Mutating a minibinder against acyl-homoserine-lactone synthase

The target is an acyl-homoserine-lactone synthase from Halomonas.

Target sequence: MDKHELNIYIGKPGSGEMCFDLVQNMYLLRAEIFNGRNQWGLPLNKGREIDEFDTLNTVYVICEDRYSGQVIGGWRLLPTTQEYMLNSVFPELLPASCNVQASDVWELSRFAVRKGIRNQSPFLASSITREMFAAVRFFADRQQVNRFVTVTSPSLYRLLSNSGLTMPRIDDLEESERRRLGRTSCYIEIDECFESFVSVGERSAYLKYSM

Starting binder sequence: DRGAAFNLYFFILDAILQGDDEKVERLLREYVKAIRGVRMEDYTPSEQFLLVRFARPAYQYHAEQQEEETELGRELRRATEELTRKYEEAMRRQ

Structure prediction before any mutation:
């Protein structure tokens, strides 16, 4: 078969099969995706994109192409019972009435999908994005998470929300301001709509859970 | 095959996240073919609903990127309308 299969790792740095090299390779992927946005003014993280929320207790979903061994997807999971990006970096997107600090609510950030070399993407057996959504669904079941919070673009918000995910807005901004900022904050409900969203399509990822 | 439309939707999401406009265009053309080939009787009622639920925002996403309706946009719109009619017919039989 010309199609490649995926490994999906869920865990903390150094736990189970989520070795430190795998995590470092995910930071390199983040640099490729978010390159040119070094918010700290420091160009040299040895090519890695890392911020203050990346600790030994941070939970990641990391997607690896089994054929090449390359990290091709990443997503970060932060508990809202500690500091997270929405409440500490984007307070303008968080009305006081929506200050979430609950064990059943986690934040998703740093969603990265590797840009394909020309004509490489058709060789994957399953979608990176689909498999990472399925992985966070699995995490949510195991960790008693009822909803996620996230900051995303208005266009991606509309695409996903209209595709069936239950995504109530958190910010109270006008649409023109959301477009000006390029950002909006929302929940993603882990409900029957979420289950339906991830239940279709081909699945070929090998899940490696170490929580 | 019966998984094609669902698989293509998610590959289009990958291409969007990769920022690969040429791949998005190519995959949307394959998506038009896939949804036009749908036979609702091959799917459960939940799957039938999801086929339409995915197609409409895929068209809307493409249309939002354009100043005017393109040939691909017209094909997506027509294919989505055809799919919706198939879904409505399938619902009447239940």
């Amino acid at each position: 078969m010309d199609k490649h299969e995926l490994n999906i790792y869920i865990g903390k740095p150094g736990s189970g099969e989520m070795c430190f090299d795998l995590v470092q390779n995910m930071y390199l992927l983040r640099a490729e995706i978010f390159n040119g946005r070094n918010q700290w003014g420091l160009p040299l993280n040895k090519g890695r994109e890392i911020d203050e929320f990346d600790t030994l207790n941070t939970v990641y979903v990391i997607c690896e192409d089994r054929y090449s061994g390359q990290v091709i997807g990443g997503w970060r999971l932060l508990p809202t019972t500690q500091e997270y990006m929405l409440n500490s970096v984007f307070p303008e997107l968080l009305p006081a009435s929506c200050n979430v600090q609950a064990s059943d609510v986690w934040e998703l950030s740093r969603f990265a999908v590797r840009k394909g070399i020309r004509n490489q993407s058709p060789f994957l057996a399953s979608s990176i994005t689909r498999e990472m959504f399925a992985a966070v669904r699995f995490f949510a079941d195991r960790q008693q998470v009822n909803r996620f919070v996230t900051v995303t673009s208005p266009s991606l918000y509309r695409l996903l929300s209209n595709s069936g995910l239950t995504m109530p807005r958190i910010d109270d901004l006008e649409e023109s301001e959301r477009r000006r900022l390029g950002r909006t904050s929302c929940y993603i409900e882990i409900d029957e709509c979420f289950e339906s969203f991830v239940s279709v399509g081909e699945r070929s990822a090998y899940l490696k859970y170490s929580m | 095959d019966r998984g094609a439309a669902f698989n293509l939707y998610f590959f289009i999401l990958d291409a969007i996240l990769q920022g690969d406009d040429e791949k998005v265009e190519r995959l949307l053309r394959e998506y038009v073919k896939a949804i036009r080939g749908v036979r609702m009787e091959d799917y459960t009622p939940s799957e039938q609903f999801l086929l339409v639920r995915f197609a409409r925002p895929a068209y809307q996403y493409h249309a939002e990127q354009q100043e005017e309706e393109t040939e691909l946009g017209r094909e997506l719109r027509r294919a989505t309308e055809e799919l919706t009619r198939k879904y409505e017919e399938a619902m009447r039989r239940q």

All structures and binding outcomes described here are computed predictions, not measurements.

The first candidate applies F10L+L50N to the starting binder, which serves as the baseline. Binder Phe10, in helix 1, rests against target Ser127, Arg130 and Phe197, while Leu50, in helix 3, meets target Ser196. The pair is predicted to be severely damaging. Asn50 hydrogen-bonds to Ser196, but Leu10 loses Phe197 and a backbone hydrogen bond to Ser127. Reduced hydrophobic contact at either position could be responsible.

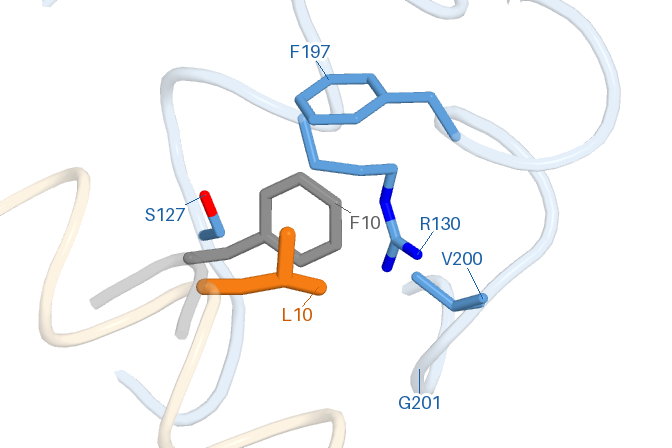
F10L with the old side chain in gray, the new one in orange, and target residues including Ser127, Arg130 and Phe197 in blue. These views use one predicted model apiece and draw its polar contacts as dashes; the text counts only contacts that most of the models share.

The second candidate is G3L+P57A. Binder Gly3, in helix 1, has no steady partner, and Pro57, in helix 3, touches target Leu159, Asn162 and Ser163. The predicted effect is positive, and both mutations enter the baseline. Leu3 reaches target Gly201, while Ala57 keeps Asn162 and Ser163. The added contact may help, as may replacing glycine and proline with better helix formers, but the contributions cannot be separated.

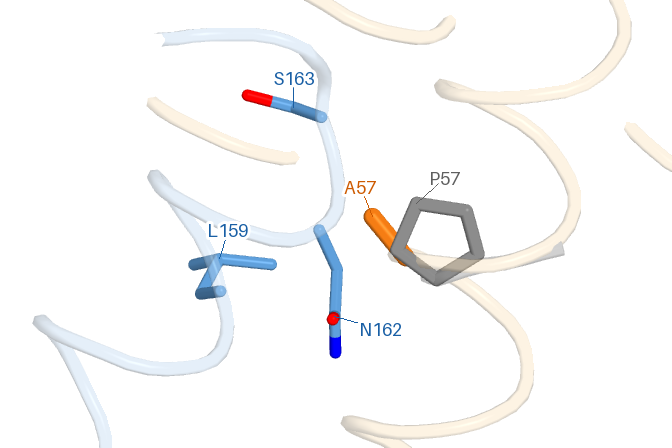
P57A beside target Leu159, Asn162 and Ser163.

A4E+F11K puts two charges on helix 1. Binder Ala4 makes no lasting target contact, whereas Phe11 lies against target loop residues Pro122, Ser126 and Ser127. The mutations are predicted to be tolerated, and the baseline stands. Glu4 finds no partner and Lys11 only grazes the loop, which suggests that the ring at position 11 contributes little.

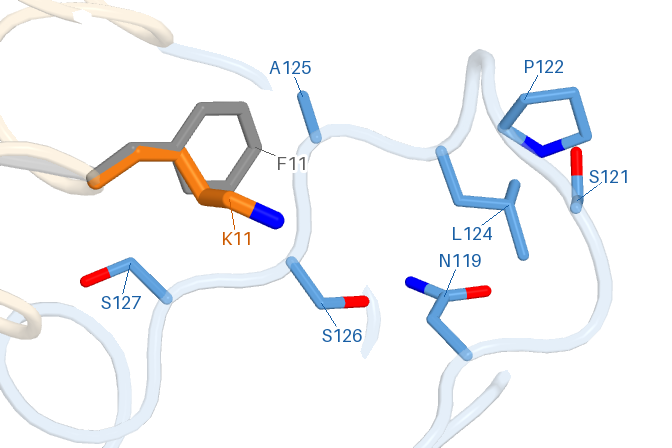
F11K near target Asn119, Pro122, Ser126 and Ser127.

Y9E+F10Q replaces neighboring aromatics in helix 1. Binder Tyr9 touches target Ser163, and Phe10 sits among target Ser127, Arg130, Phe197 and Val200. This candidate is predicted to weaken binding greatly and is dropped. The binder cannot be placed reliably, so its new contacts are unknown. Trading two rings for polar groups plausibly removes much of the hydrophobic surface it buries.

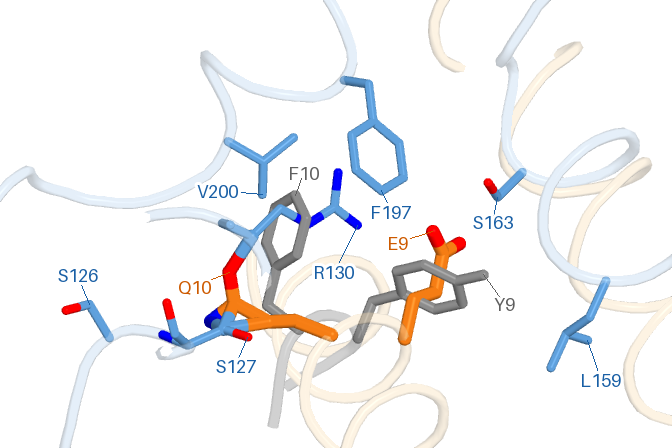
Y9E+F10Q with target Ser127, Arg130, Ser163 and Phe197.

F10H+F11L alters that same Phe10 along with Phe11, the binder ring lying against target Pro122, Ser126 and Ser127. The predicted effect is negative, and neither mutation is kept. His10 retains the backbone hydrogen bond to Ser127 and bonds to the backbone of target Phe197, while Leu11 merely brushes the loop. Histidine may be an imperfect, more polar substitute for phenylalanine, although this pair alone cannot assign the loss.

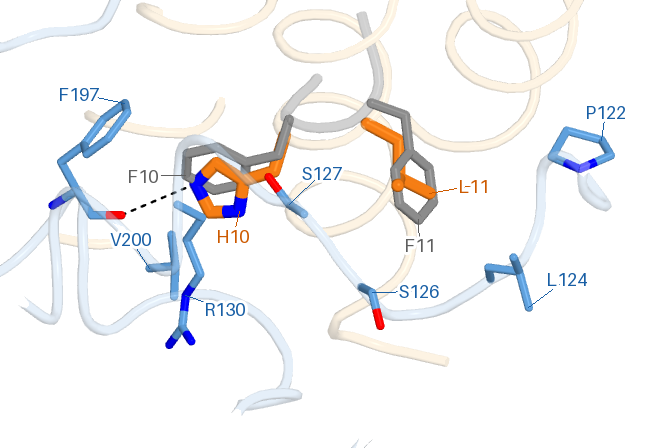
F10H+F11L among target Pro122, Ser127, Arg130 and Phe197.

Further along helix 1 comes L13T+L17I. Binder Leu13 contacts target Thr129 and Leu159, and Leu17 contacts target Phe111, Val113, Thr129 and Leu156. The predicted effect is neutral, leaving the baseline in place. Thr13 gives up Leu159 and Ile17 gives up Leu156, so neither contact appears essential.

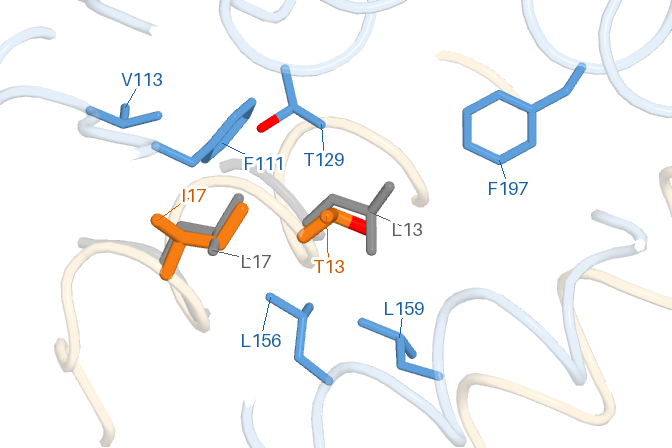
L13T+L17I facing target Phe111, Val113, Thr129 and Leu159.

F54R+A57G changes helix 3, where binder Phe54 nestles against target Ser163, Phe197 and Val200, and Ala57 against target Asn162 and Ser163. It is predicted to destabilize the complex sharply and is discarded. Arg54 hydrogen-bonds to the Ser163 backbone but loses both hydrophobic partners, and Gly57 hardly reaches the target. A charge beside a nonpolar patch and a more flexible helix could both be costly.

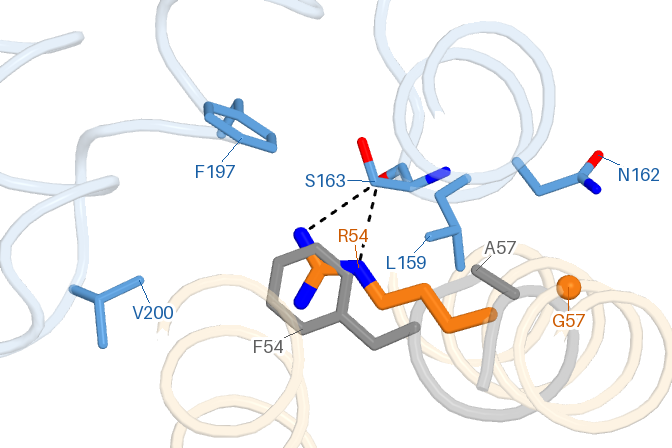
F54R+A57G beside target Asn162, Ser163, Phe197 and Val200.

F54L+E64M replaces the same binder ring together with Glu64, which forms a salt bridge from helix 3 to target Arg158. The predicted effect is strongly negative, so the baseline is unchanged. Leu54 touches only target Ser163, and Met64 leans on Arg158 without pairing with its charge. Leucine seems unable to reach target Phe197 and Val200 as the ring does, though the missing salt bridge may also matter.

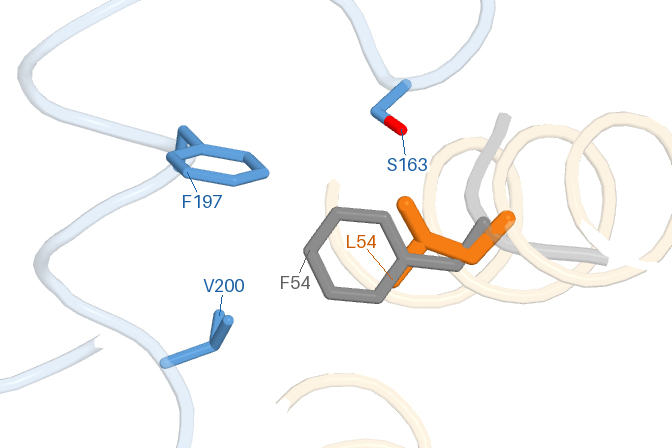
F54L with target Ser163, Phe197 and Val200.

Y9F+L17A trims two side chains in helix 1. Binder Tyr9 meets target Ser163, while Leu17 spans target Phe111, Val113, Thr129 and Leu156. This pair is predicted to strengthen binding and becomes the new baseline. Phe9 adds target Leu159, and Ala17 keeps only the strand residues Phe111 and Val113. Removing the hydroxyl may suit the nonpolar surface of Leu159, but either mutation could supply the gain.

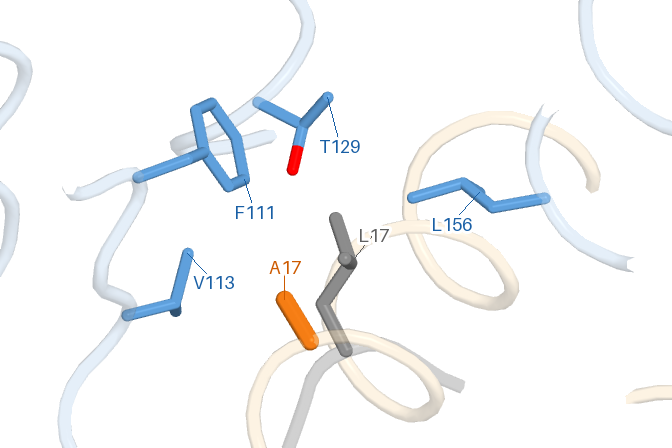
L17A opposite target Phe111, Val113, Thr129 and Leu156.

The next candidate is F9W+K23Q. Binder Phe9 contacts target Leu159 and Ser163, and Lys23, in helix 2, has no steady partner. Predicted binding is essentially unchanged, as is the baseline. Trp9 exchanges Leu159 for target Phe197, and Gln23 just skims target Arg118. One hydrophobic contact apparently stands in for another.

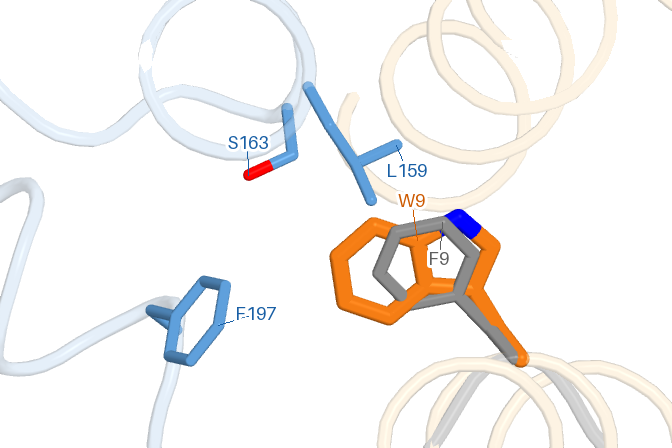
F9W near target Leu159, Ser163 and Phe197.

A17E+Q60L alters binder Ala17, next to target Phe111 and Val113, and Gln60 in helix 3, which grazes target Asn162. The pair is predicted to be tolerated but is not carried forward. Both new residues keep the same partners. Position 17 may be open enough for glutamate to touch the target with its methylene groups while its charge stays in water.

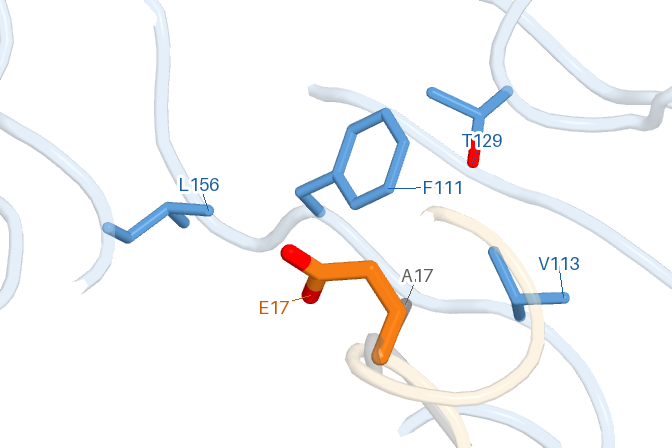
A17E beside target Phe111 and Val113.

F6I+L50Y involves helices 1 and 3. Binder Phe6 and Leu50 both touch target Val200, and Leu50 also meets target Ser196. The predicted effect is negligible, and the baseline holds. Ile6 keeps Val200, while Tyr50 adds hydrogen bonds to the backbones of target Cys193 and Phe197. These bonds may simply replace bonds to water, or the two mutations may offset each other.

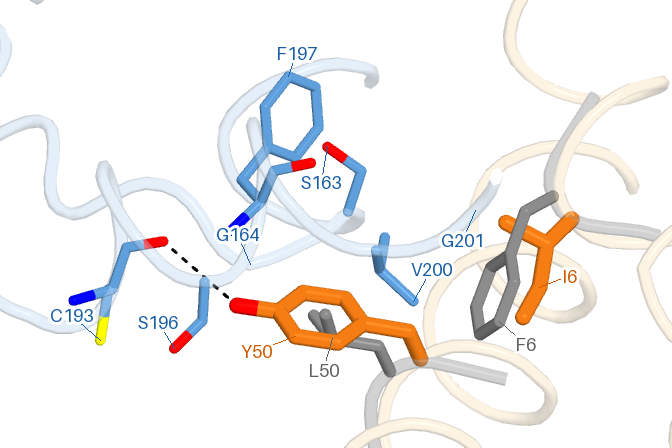
F6I+L50Y with target Cys193, Ser196, Phe197 and Val200.

In I16P+E47V, both original binder residues make only glancing contacts: Ile16 in helix 1 with target Leu159, and Glu47 in helix 3 with target Val200. The candidate is predicted to be highly damaging and is set aside. Pro16 still brushes Leu159 and Val47 has no steady partner, but binder Asn7 and Phe10 lose their hydrogen bonds to target Glu202 and Ser127, respectively. Proline may distort helix 1 and disturb these distant contacts, although a role for Val47 is not excluded.

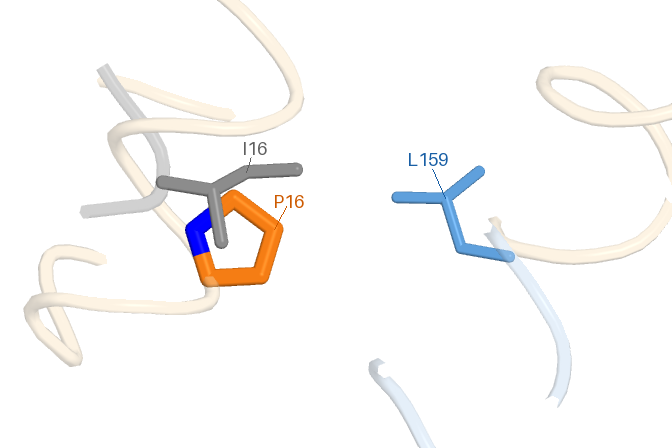
I16P next to target Leu159.

F9S+F10Q replaces binder Phe9, which lies on target Leu159 and Ser163, and Phe10, which meets target Ser127, Arg130, Phe197 and Val200. Binding is predicted to weaken greatly, so both rings stay. Ser9 makes no lasting contact, while Gln10 hydrogen-bonds to Arg130 and the Phe197 backbone. The new polar bonds seem to be poor compensation for the lost aromatic surface.

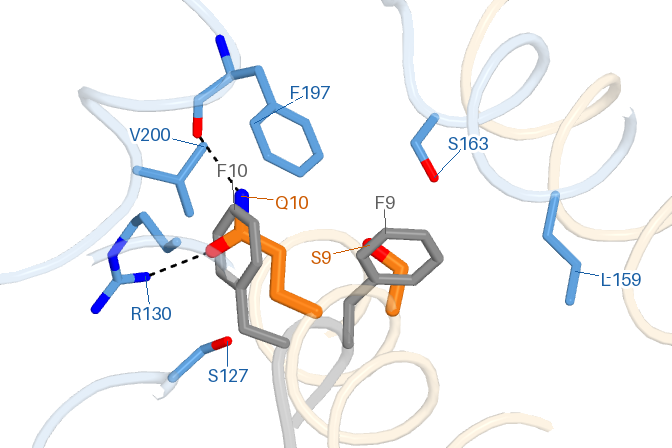
F9S+F10Q among target Arg130, Leu159, Ser163 and Phe197.

F11Y+E64Q changes binder Phe11, beside target Ser126 and Ser127, and Glu64, the salt-bridge partner of target Arg158. With a neutral predicted effect, it does not replace the baseline. Tyr11 hydrogen-bonds to the backbones of target Pro122 and Ala125, and Gln64 to Arg158. A neutral polar partner may therefore suffice for this arginine, unless Tyr11 masks a loss.

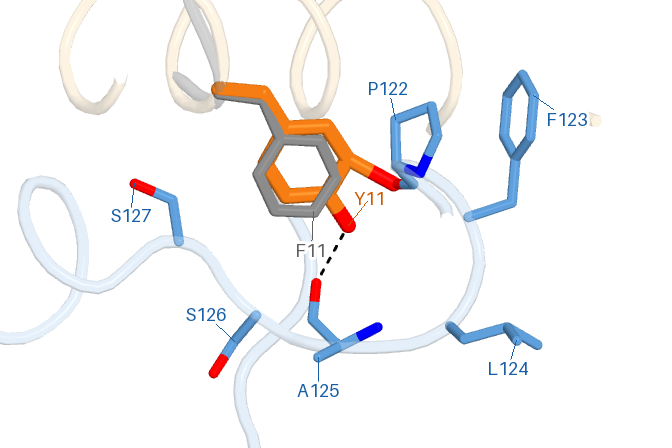
F11Y along target Pro122, Ala125 and Ser127.

F11L+E47R again alters binder Phe11 at target Ser126 and Ser127, this time with Glu47, which skims target Val200. The mutations are predicted to be tolerated, and the baseline remains. Leu11 keeps Ser127, while Arg47 contacts Val200 and hydrogen-bonds to the backbone of target Ser199. This suggests that His10 is the main liability in F10H+F11L, although the backgrounds differ.

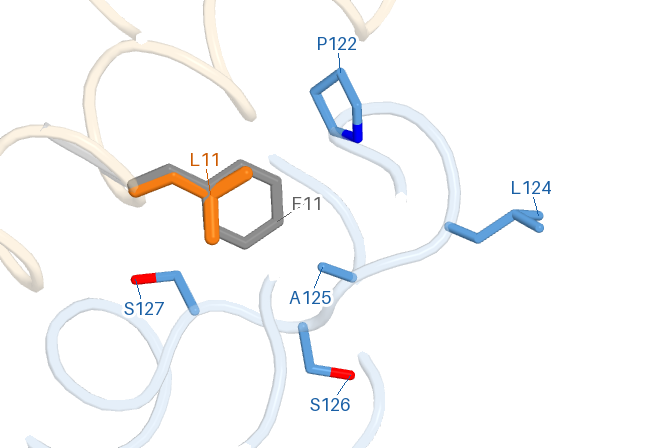
F11L beside target Pro122, Ser126 and Ser127.

A58V+E64D lies within helix 3, where binder Ala58 lightly touches target Leu159 and Glu64 pairs with target Arg158. The complex is predicted to be about as stable as before, and neither mutation is adopted. Val58 stays at the margin and Asp64 preserves the salt bridge, probably because the flexible arginine can accommodate a shorter acid.

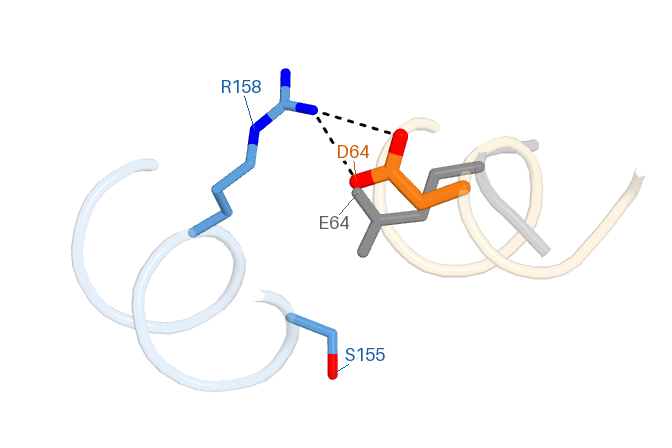
E64D with target Ser155 and Arg158.

N7V+E47R replaces binder Asn7, which hydrogen-bonds from helix 1 to the backbone of target Glu202, and Glu47, at the edge of target Val200. The predicted effect is neutral, and the baseline is retained. Val7 loses that bond and only grazes target Ala125, while Arg47 again reaches the backbone of target Ser199. The Asn7 bond may be dispensable, or Arg47 may compensate for it.

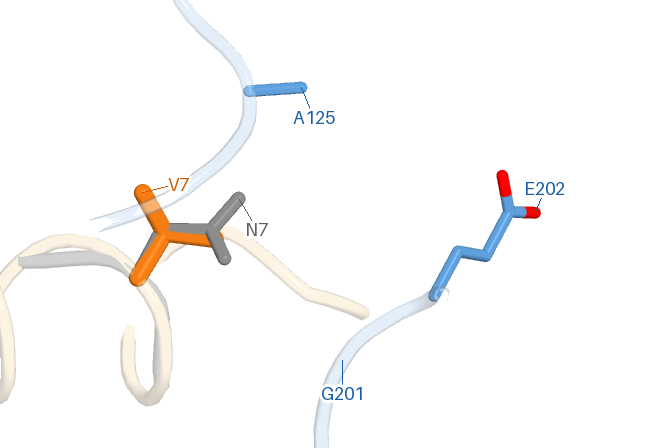
N7V near target Ala125, Gly201 and Glu202.

The best design carries G3L+Y9F+L17A+P57A. Together these mutations are predicted to be highly advantageous over the starting binder, and the interface is modelled with confidence.

Final binder sequence: DRLAAFNLFFFILDAIAQGDDEKVERLLREYVKAIRGVRMEDYTPSEQFLLVRFARAAYQYHAEQQEEETELGRELRRATEELTRKYEEAMRRQ

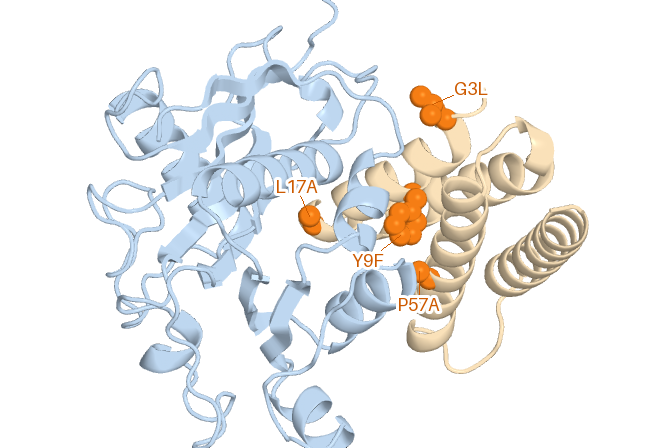
The whole final complex, with the target in pale blue, the binder in pale orange and the side chains that differ from the start as orange spheres.

The predictions favor a binder that covers target Phe197, Val200 and the surface around Leu159 and Ser163 with aromatic side chains from helices 1 and 3. Binder Phe10 and Phe54 appear central: every candidate replacing either fares worse, though always with a second mutation present. Position 9 suits a largely nonpolar ring, either phenylalanine or tryptophan. Phe9 is favored together with Ala17, and Leu3 together with Ala57.

Around this core, the predictions favor a polar partner for target Arg158 at binder position 64, whether glutamate, aspartate or glutamine. Binder Asp14 hydrogen-bonds to target Ser127, Ile128 and Thr129, Gln18 to the backbone of target Arg114, and Arg53 to the backbones of target Ser161 and Asn162, while Tyr61 rests on target Leu159. These four are never mutated, so their importance is untested. Binder positions 6, 7, 11, 13 and 17 accept other side chains, and position 50 accepts tyrosine. The predictions argue against candidates that swap the core rings for smaller or polar groups, even when new hydrogen bonds form, and against those that put proline or glycine into the contacting helices.